# Side-chain swaps in a minibinder against a NIPSNAP protein

The target is a NIPSNAP domain-containing protein from Gammaproteobacteria.

Target sequence: MATYHLRRYFLASDDATIAYLDIWHAHVASLAALNIATEGFFTVAERPREIVALLRFAEGANPEQAICDYMASPGFTQDMVGFDMTQIKHVEVQTLSPSVGSPLT

Starting minibinder: MKKKKKEIKKLLKKIKKAKKTKDEEELKEVYEEFLDIVEKYLDKDDEKLVSMVKKLKKQYKAFEERPMSELERREYMLFLLSQMDRILRKIMKQ

The two are predicted to dock like this:
Amino acid sequence: MATYHLRRYFLASDDATIAYLDIWHAHVASLAALNIATEGFFTVAERPREIVALLRFAEGANPEQAICDYMASPGFTQDMVGFDMTQIKHVEVQTLSPSVGSPLT
Amino acid sequence: MKKKKKEIKKLLKKIKKAKKTKDEEELKEVYEEFLDIVEKYLDKDDEKLVSMVKKLKKQYKAFEERPMSELERREYMLFLLSQMDRILRKIMKQ
């Protein structure tokens, strides 16, 4: 069974939200290069400045180490070029395990 | 002269180490040396690179001042180190 992250990003402005959402298109490939699958990234209707990503880690991977390895990678560096990191006000992360019978495993 | 490239390569090695240790004191040391390199070698006519440095300084100040969780600090630190690495490589090639 794989481990998942549910990651919530809270952006400071509409422009920052649009910019970071666009970065997530690039993140899909750069994460995949580090064997981290993006199951989805989403906008939130009730909170237009929130972005949600659901990530799947390889079986046996340590999610915290895998994210650290990814954020140290050239792909992450390239994705984030030009982005103002102060525009991410807050990040919440939940580590998820699939329940028996869940479609994601 | 090769002095610029030698200084930058030495700092790039410190950045690689800081990415692994994730030690905030190592980040502070790296940042101080980064500012020295920028002062010495940044081409002020390269408006894009000057803008990238200004953004990084603002981002580092936010890192020092903003309350953050341990996870947020670790991820933000890796972002800062990665962006300094990129800027240094651009200065080295000037």
């Amino acid at each position: 069974m794989a481990t998942y992250h549910l990651r919530r990003y809270f952006l400071a402005s509409d422009d920052a939200t649009i910019a970071y959402l666009d970065i997530w298109h690039a993140h899909v490939a750069s994460l995949a290069a580090l064997n981290i699958a993006t199951e989805g990234f989403f906008t939130v209707a009730e909170r237009p400045r929130e972005i949600v990503a659901l990530l799947r880690f390889a079986e046996g991977a340590n999610p915290e180490q895998a994210i650290c390895d990814y954020m140290a990678s050239p792909g992450f560096t390239q994705d984030m070029v030009g982005f103002d990191m102060t525009q991410i006000k807050h990040v919440e992360v939940q580590t998820l395990s699939p329940s028996v019978g869940s479609p994601l495993t | 002269m090769k002095k610029k490239k030698k200084e930058i390569k030495k700092l790039l090695k410190k950045i690689k180490k800081a990415k692994k240790t994730k030690d905030e004191e190592e980040l502070k040391e790296v940042y101080e040396e980064f500012l020295d390199i920028v002062e010495k070698y940044l081409d002020k006519d390269d408006e894009k690179l000057v803008s990238m440095v200004k953004k990084l300084k603002k981002q580092y100040k936010a890192f020092e001042e903003r309350p953050m969780s341990e996870l947020e600090r670790r991820e933000y630190m890796l972002f800062l180190l990665s962006q300094m690495d990129r800027i240094l490589r651009k200065i080295m090639k000037q």

All structures and binding effects described here are computed predictions, and none comes from an experiment.

## Binder helix 4 and the target's strands

Problem 1. Does the binder's E75P variant hold on to the target more tightly?

Solution. Seemingly not; its predicted grip is far looser than that of the template, the best design so far, which here is the starting sequence. Binder E75, in helix 4, forms a salt bridge with target R7 and rests against target M71. With proline, no reliable bound arrangement emerges. Proline lacks both the charge and a backbone NH, so it may cost the salt bridge and distort the helix. The template keeps E75.

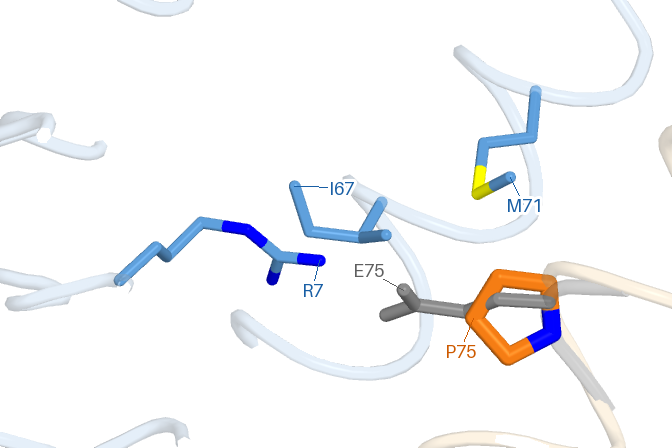
E75P overlaid on the template's pose, with the old side chain gray, the new one orange, and target R7, I67 and M71 blue. Here and below, any dashes link polar atoms that lie close in one sampled model; the discussion ignores those that don't recur across predictions.

Problem 2. Would E72T likely compromise the binder's hold on the target?

Solution. Yes, the prediction is a severe loss. Binder E72, a turn earlier in helix 4, lies against target H90 and hydrogen-bonds to it and to the backbone of target V91. The variant cannot be placed with confidence. Threonine can also form hydrogen bonds, but is probably too short to reach these partners. E72 stays.

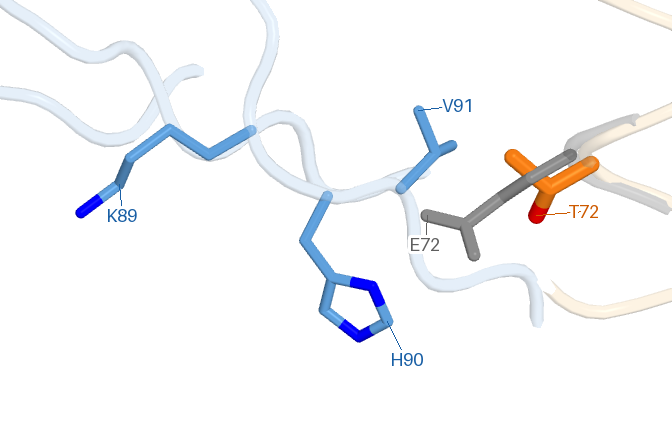
E72T overlaid on the template's pose, beside target K89, H90 and V91.

## Around target M80, M85 and T86

Problem 3. Assess whether the F79Y variant is likely to gain or lose affinity for the target.

Solution. It is predicted to lose affinity. Binder F79, in helix 4, nestles among target F76, M80 and M85. Tyrosine keeps those contacts and adds a hydrogen bond to the backbone of target F83, so the contacts alone do not explain the loss. Perhaps burying a hydroxyl in this greasy patch costs more than the bond repays. The swap is dropped.

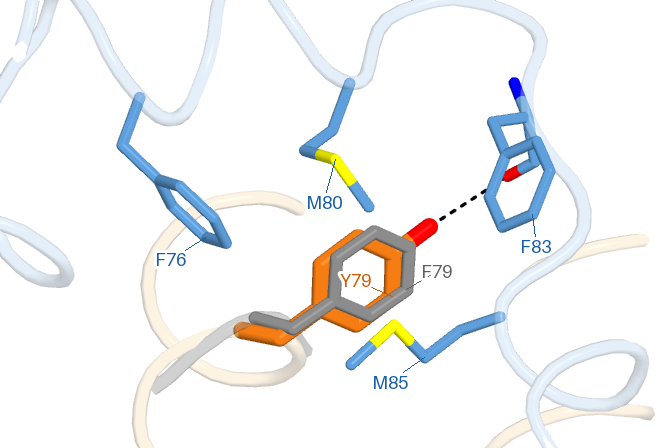
F79Y among target F76, M80, F83 and M85.

Problem 4. Does the F79V variant grip the target more tightly?

Solution. Seemingly not; its modelled grip loosens greatly, and its position on the target becomes uncertain. Valine is hydrophobic, but probably too small to span target F76, M80 and M85 as the ring does. The template is unchanged.

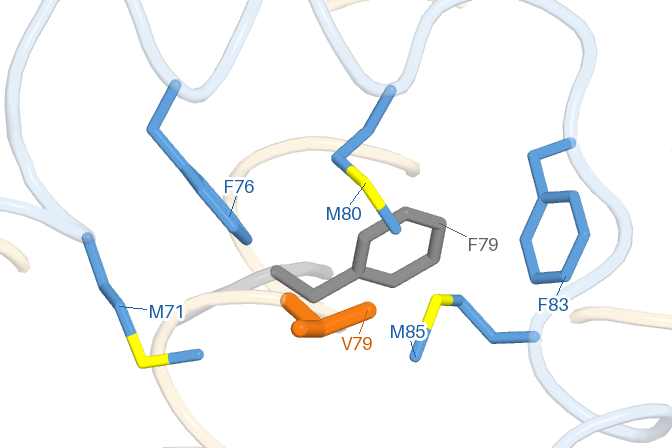
F79V with target M71, F76, M80, F83 and M85.

Problem 5. Would Q59K, in binder helix 3, likely compromise the hold on the target?

Solution. Yes, the computed hold is much weaker. Binder Q59 hydrogen-bonds to the backbone of target M85 and leans on target M85 and T86. The lysine variant yields no trustworthy complex, suggesting that a longer, charged side chain fits poorly where the neutral amide sits. Q59 stays.

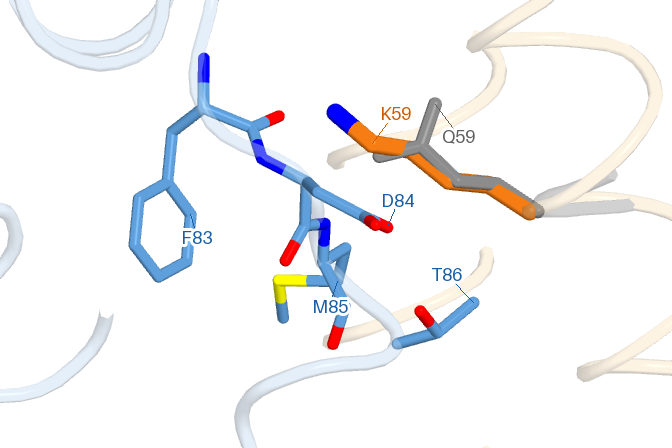
Q59K overlaid on the template's pose, near target F83, D84, M85 and T86.

Problem 6. Is the F79W variant likely to gain or lose affinity?

Solution. A large loss is predicted. No convincing binding mode replaces the fit of binder F79 against target F76, M80 and M85, and the larger indole may crowd that patch. Together with tyrosine and valine, this step suggests a site sensitive to both size and polarity. The template keeps phenylalanine.

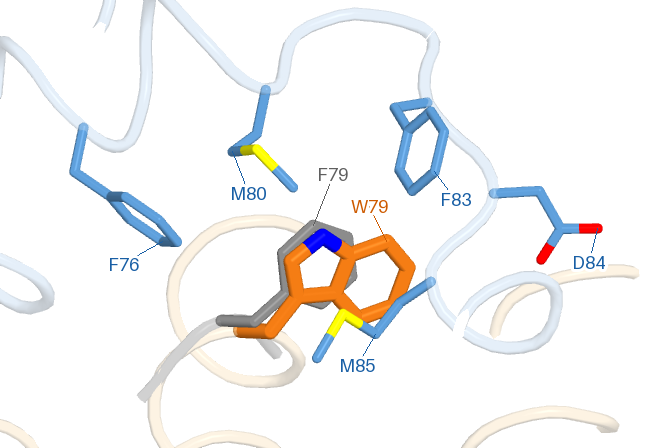
F79W with target F76, M80, F83, D84 and M85.

Problem 7. Does the Y76E variant hold the target more tightly?

Solution. Seemingly not; the predicted hold slackens sharply. Binder Y76, in helix 4, covers target M85, whereas the glutamate variant has no well-defined placement. A carboxylate is probably a poor substitute for an aromatic face beside methionine. Y76 is retained.

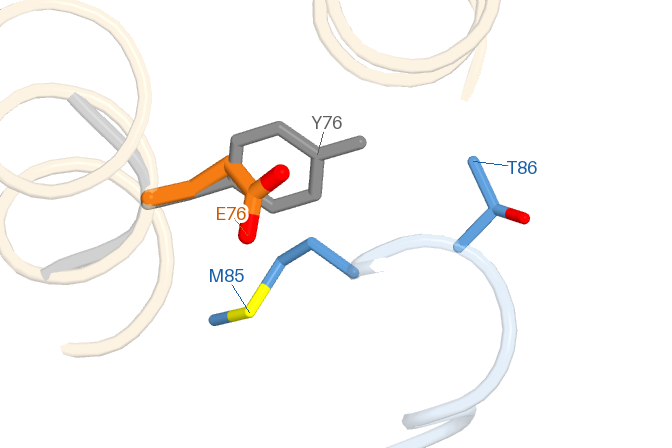
Y76E overlaid on the template's pose, next to target M85 and T86.

Problem 8. Would R66A likely undermine the binder's hold?

Solution. Yes, the modelled hold suffers badly. From the loop before helix 4, binder R66 hydrogen-bonds to the backbone of target T86 and I88. With alanine, the complex is no longer predicted reliably. A methyl group has neither arginine's reach nor its hydrogen-bond donors, which may leave the loop unanchored. R66 stays.

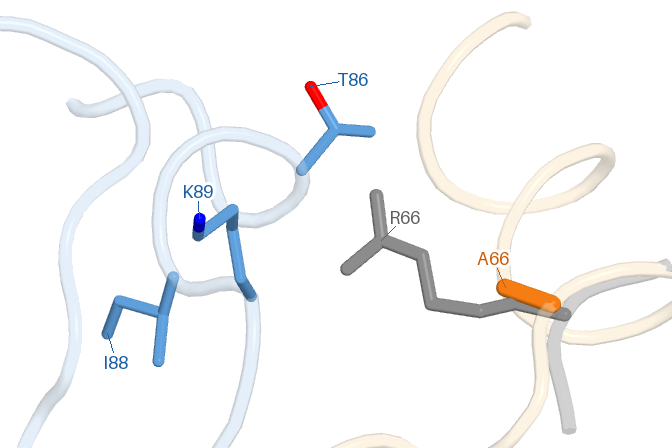
R66A overlaid on the template's pose, near target T86, I88 and K89.

## The target's helical face and M85 backbone

Problem 9. Assess whether S82M is likely to raise or lower affinity.

Solution. Computed affinity falls steeply. Binder S82, in helix 4, sits close against target T77, hydrogen-bonding to it and to the backbone of target M71. The variant finds no dependable fit. Methionine removes the hydroxyl and probably needs more room than this close approach allows. The template keeps serine.

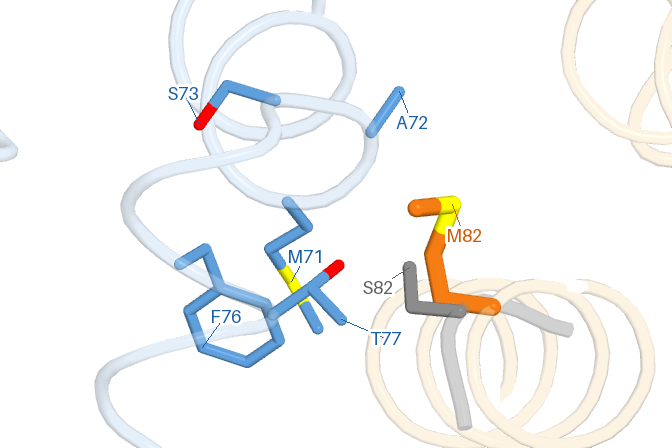
S82M with target M71, A72, S73, F76 and T77.

Problem 10. Does the Q59V variant cling to the target more tightly?

Solution. Seemingly not; its predicted grip is far weaker, and its bound geometry is unclear. Valine's side chain cannot replace glutamine's hydrogen bond to the backbone of target M85. Since lysine also fares poorly, the position appears to favor glutamine's combination of reach and neutral polarity. Q59 remains.

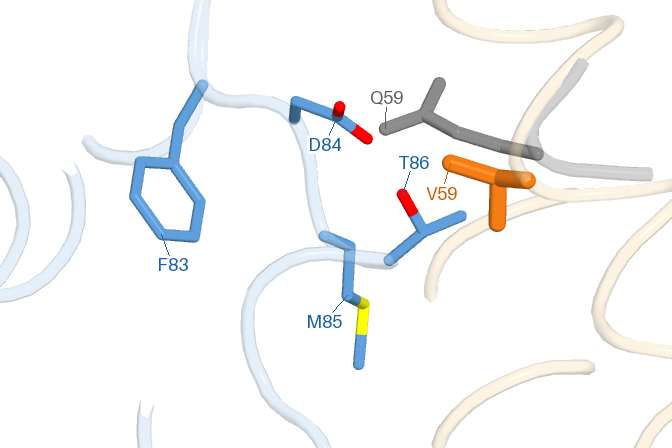
Q59V beside target F83, D84, M85 and T86.

Problem 11. Would L78Y likely compromise the hold on the target?

Solution. Yes, a weaker hold is predicted. Binder L78, in helix 4, presses against target C68 and M71. Tyrosine keeps the C68 contact and hydrogen-bonds to target Q65, but leaves M71.

Other contacts shift too. Binder K22 trades target C68 for a salt bridge with target E64, while binder L71 and E72 gain packing against target E64 and V91, respectively. Binder K19 leaves target A72, and binder Q59 loses its bond to the target M85 backbone. The bulkier ring seems to nudge the binder into a poorer position, and the swap is dropped.

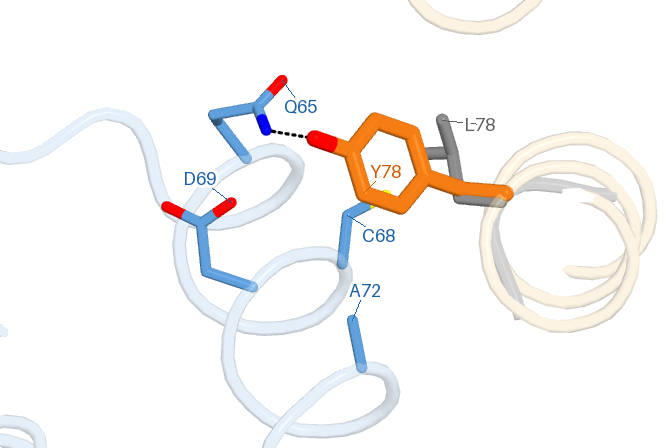
L78Y with the old binder overlaid on the new pose, near target Q65, C68, D69 and A72.

Problem 12. Assess whether the L78W variant is likely to gain or lose affinity.

Solution. It is expected to lose a great deal, and no credible docking arrangement remains. Tryptophan is larger than tyrosine and fares worse, which suggests that the space against target C68 and M71 suits leucine but not a bulky ring. The template is still the starting sequence.

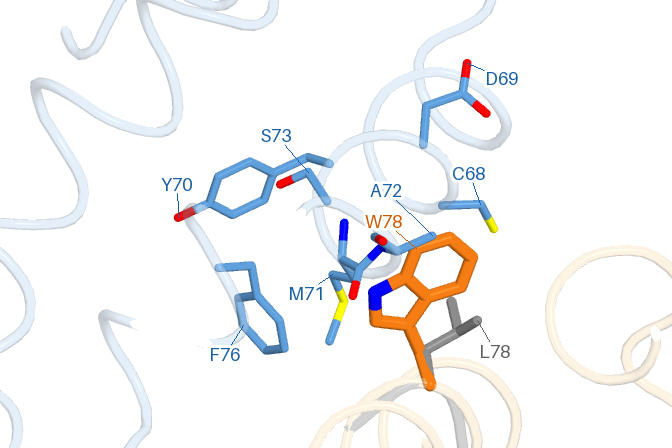
L78W overlaid on the template's pose, with target residues including C68, M71, A72 and F76.

## The target loop at V81 and G82

Problem 13. Does the M52F variant hold on to the target more tightly?

Solution. Seemingly yes; the predicted grip tightens. Binder M52, in helix 3, makes no lasting contact with the target, whereas phenylalanine reaches target V81. A rigid, broad ring plausibly covers this nonpolar loop residue better than flexible methionine does. M52F joins the template.

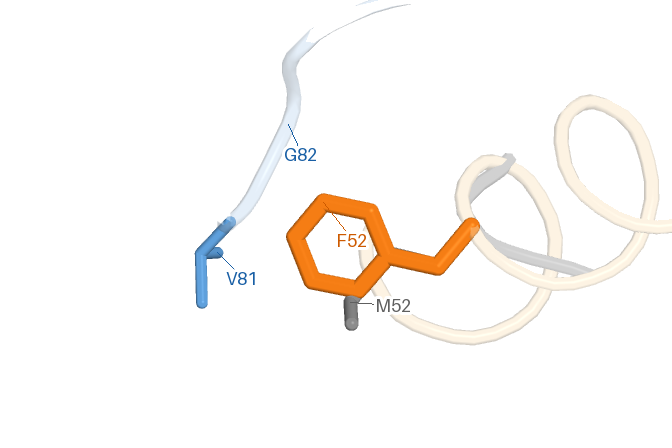
M52F beside target V81 and G82.

Problem 14. Would K55M, added to the template carrying F52, likely compromise its hold?

Solution. Unlikely; the modelled hold stays about the same. Binder K55, in helix 3, hydrogen-bonds to the backbone of target G82, while methionine instead lies against target G82 and D84. Binder Q59 moves its hydrogen bond from the backbone of target M85 to that of F83, and binder S82 gains one to the backbone of target M71. Gains and losses apparently balance, and the template keeps K55.

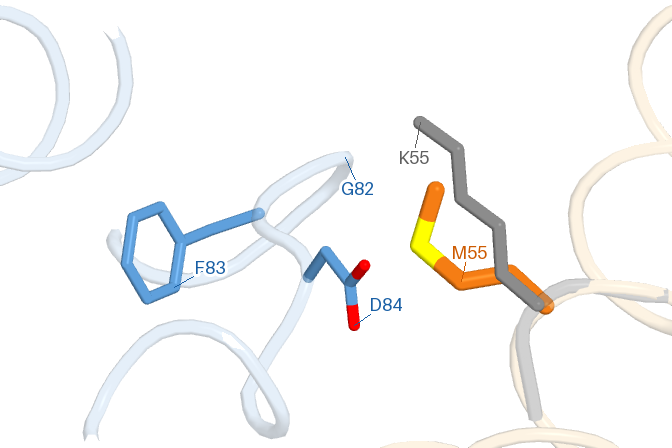
K55M with target G82, F83 and D84.

Problem 15. Is the K55H variant likely to gain or lose affinity?

Solution. Predicted affinity drops far below the template's. Histidine gives up the bond to target G82 without forming any stable contact of its own, and binder K19, in helix 1, loses a hydrogen bond to the backbone of target A72. Lysine and methionine are both long and flexible, so reach may matter more here than charge. K55 stays.

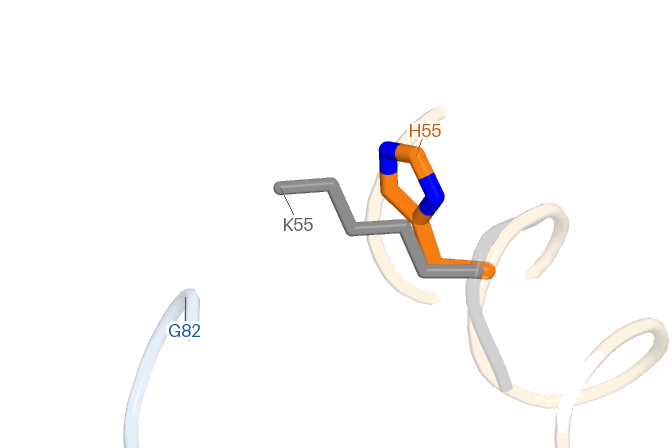
K55H near target G82.

Problem 16. Does the R86Y variant grip the target more tightly?

Solution. Seemingly yes; the computed grip improves. Binder R86, in helix 4, touches target T77 and V81, and tyrosine keeps only V81. Meanwhile, contact with target F76 passes from binder F79 to binder S82. These shifts do not clearly explain the gain, though an aromatic face may suit target V81 better than charged arginine does. R86Y joins the template.

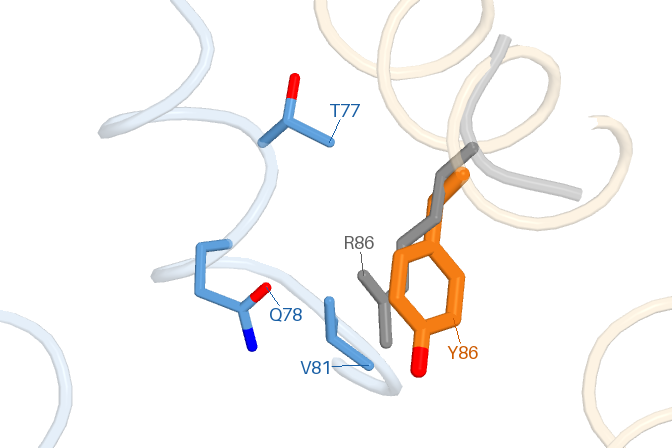
R86Y with target T77, Q78 and V81.

## The whole interface

The best design carries M52F and R86Y. Its complex is modelled with confidence, and it is predicted to bind far better than the starting sequence.

Final sequence: MKKKKKEIKKLLKKIKKAKKTKDEEELKEVYEEFLDIVEKYLDKDDEKLVSFVKKLKKQYKAFEERPMSELERREYMLFLLSQMDYILRKIMKQ

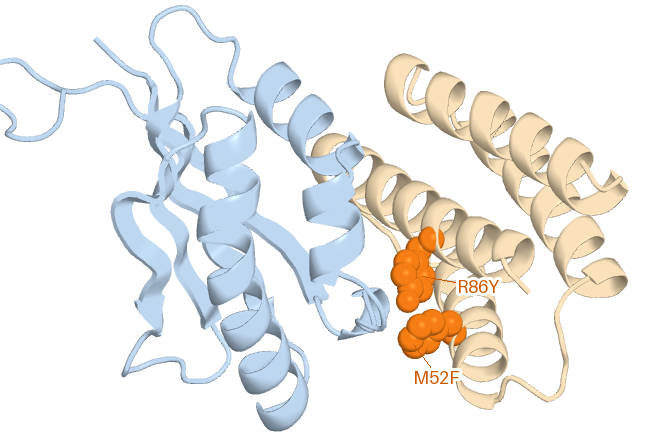
The final complex, with the target pale blue, the binder pale orange, and the M52F and R86Y side chains as orange spheres.

The predictions favor a binder whose helix 4 carries a closely fitted nonpolar core: L78 against target C68 and M71, F79 against target M80 and M85, and Y76 over target M85, with a small serine at position 82. Around that core they favor polar side chains with enough reach. Binder E75 pairs with target R7, binder E72 meets target H90 and V91, and binder Q59 and R66 bond to the target backbone at M85, T86 and I88. Aromatic rings at binder positions 52 and 86 suit target V81, while binder position 55 accepts a long, flexible lysine or methionine.

On the binder, the predictions disfavor extra bulk at 78, 79 or 82, shorter side chains at 59, 66, 72 or 79, lysine at 59, glutamate at 76, histidine at 55 and proline at 75. They also caution against judging a swap by a new hydrogen bond alone, since tyrosine at either 78 or 79 adds one and still lowers predicted affinity.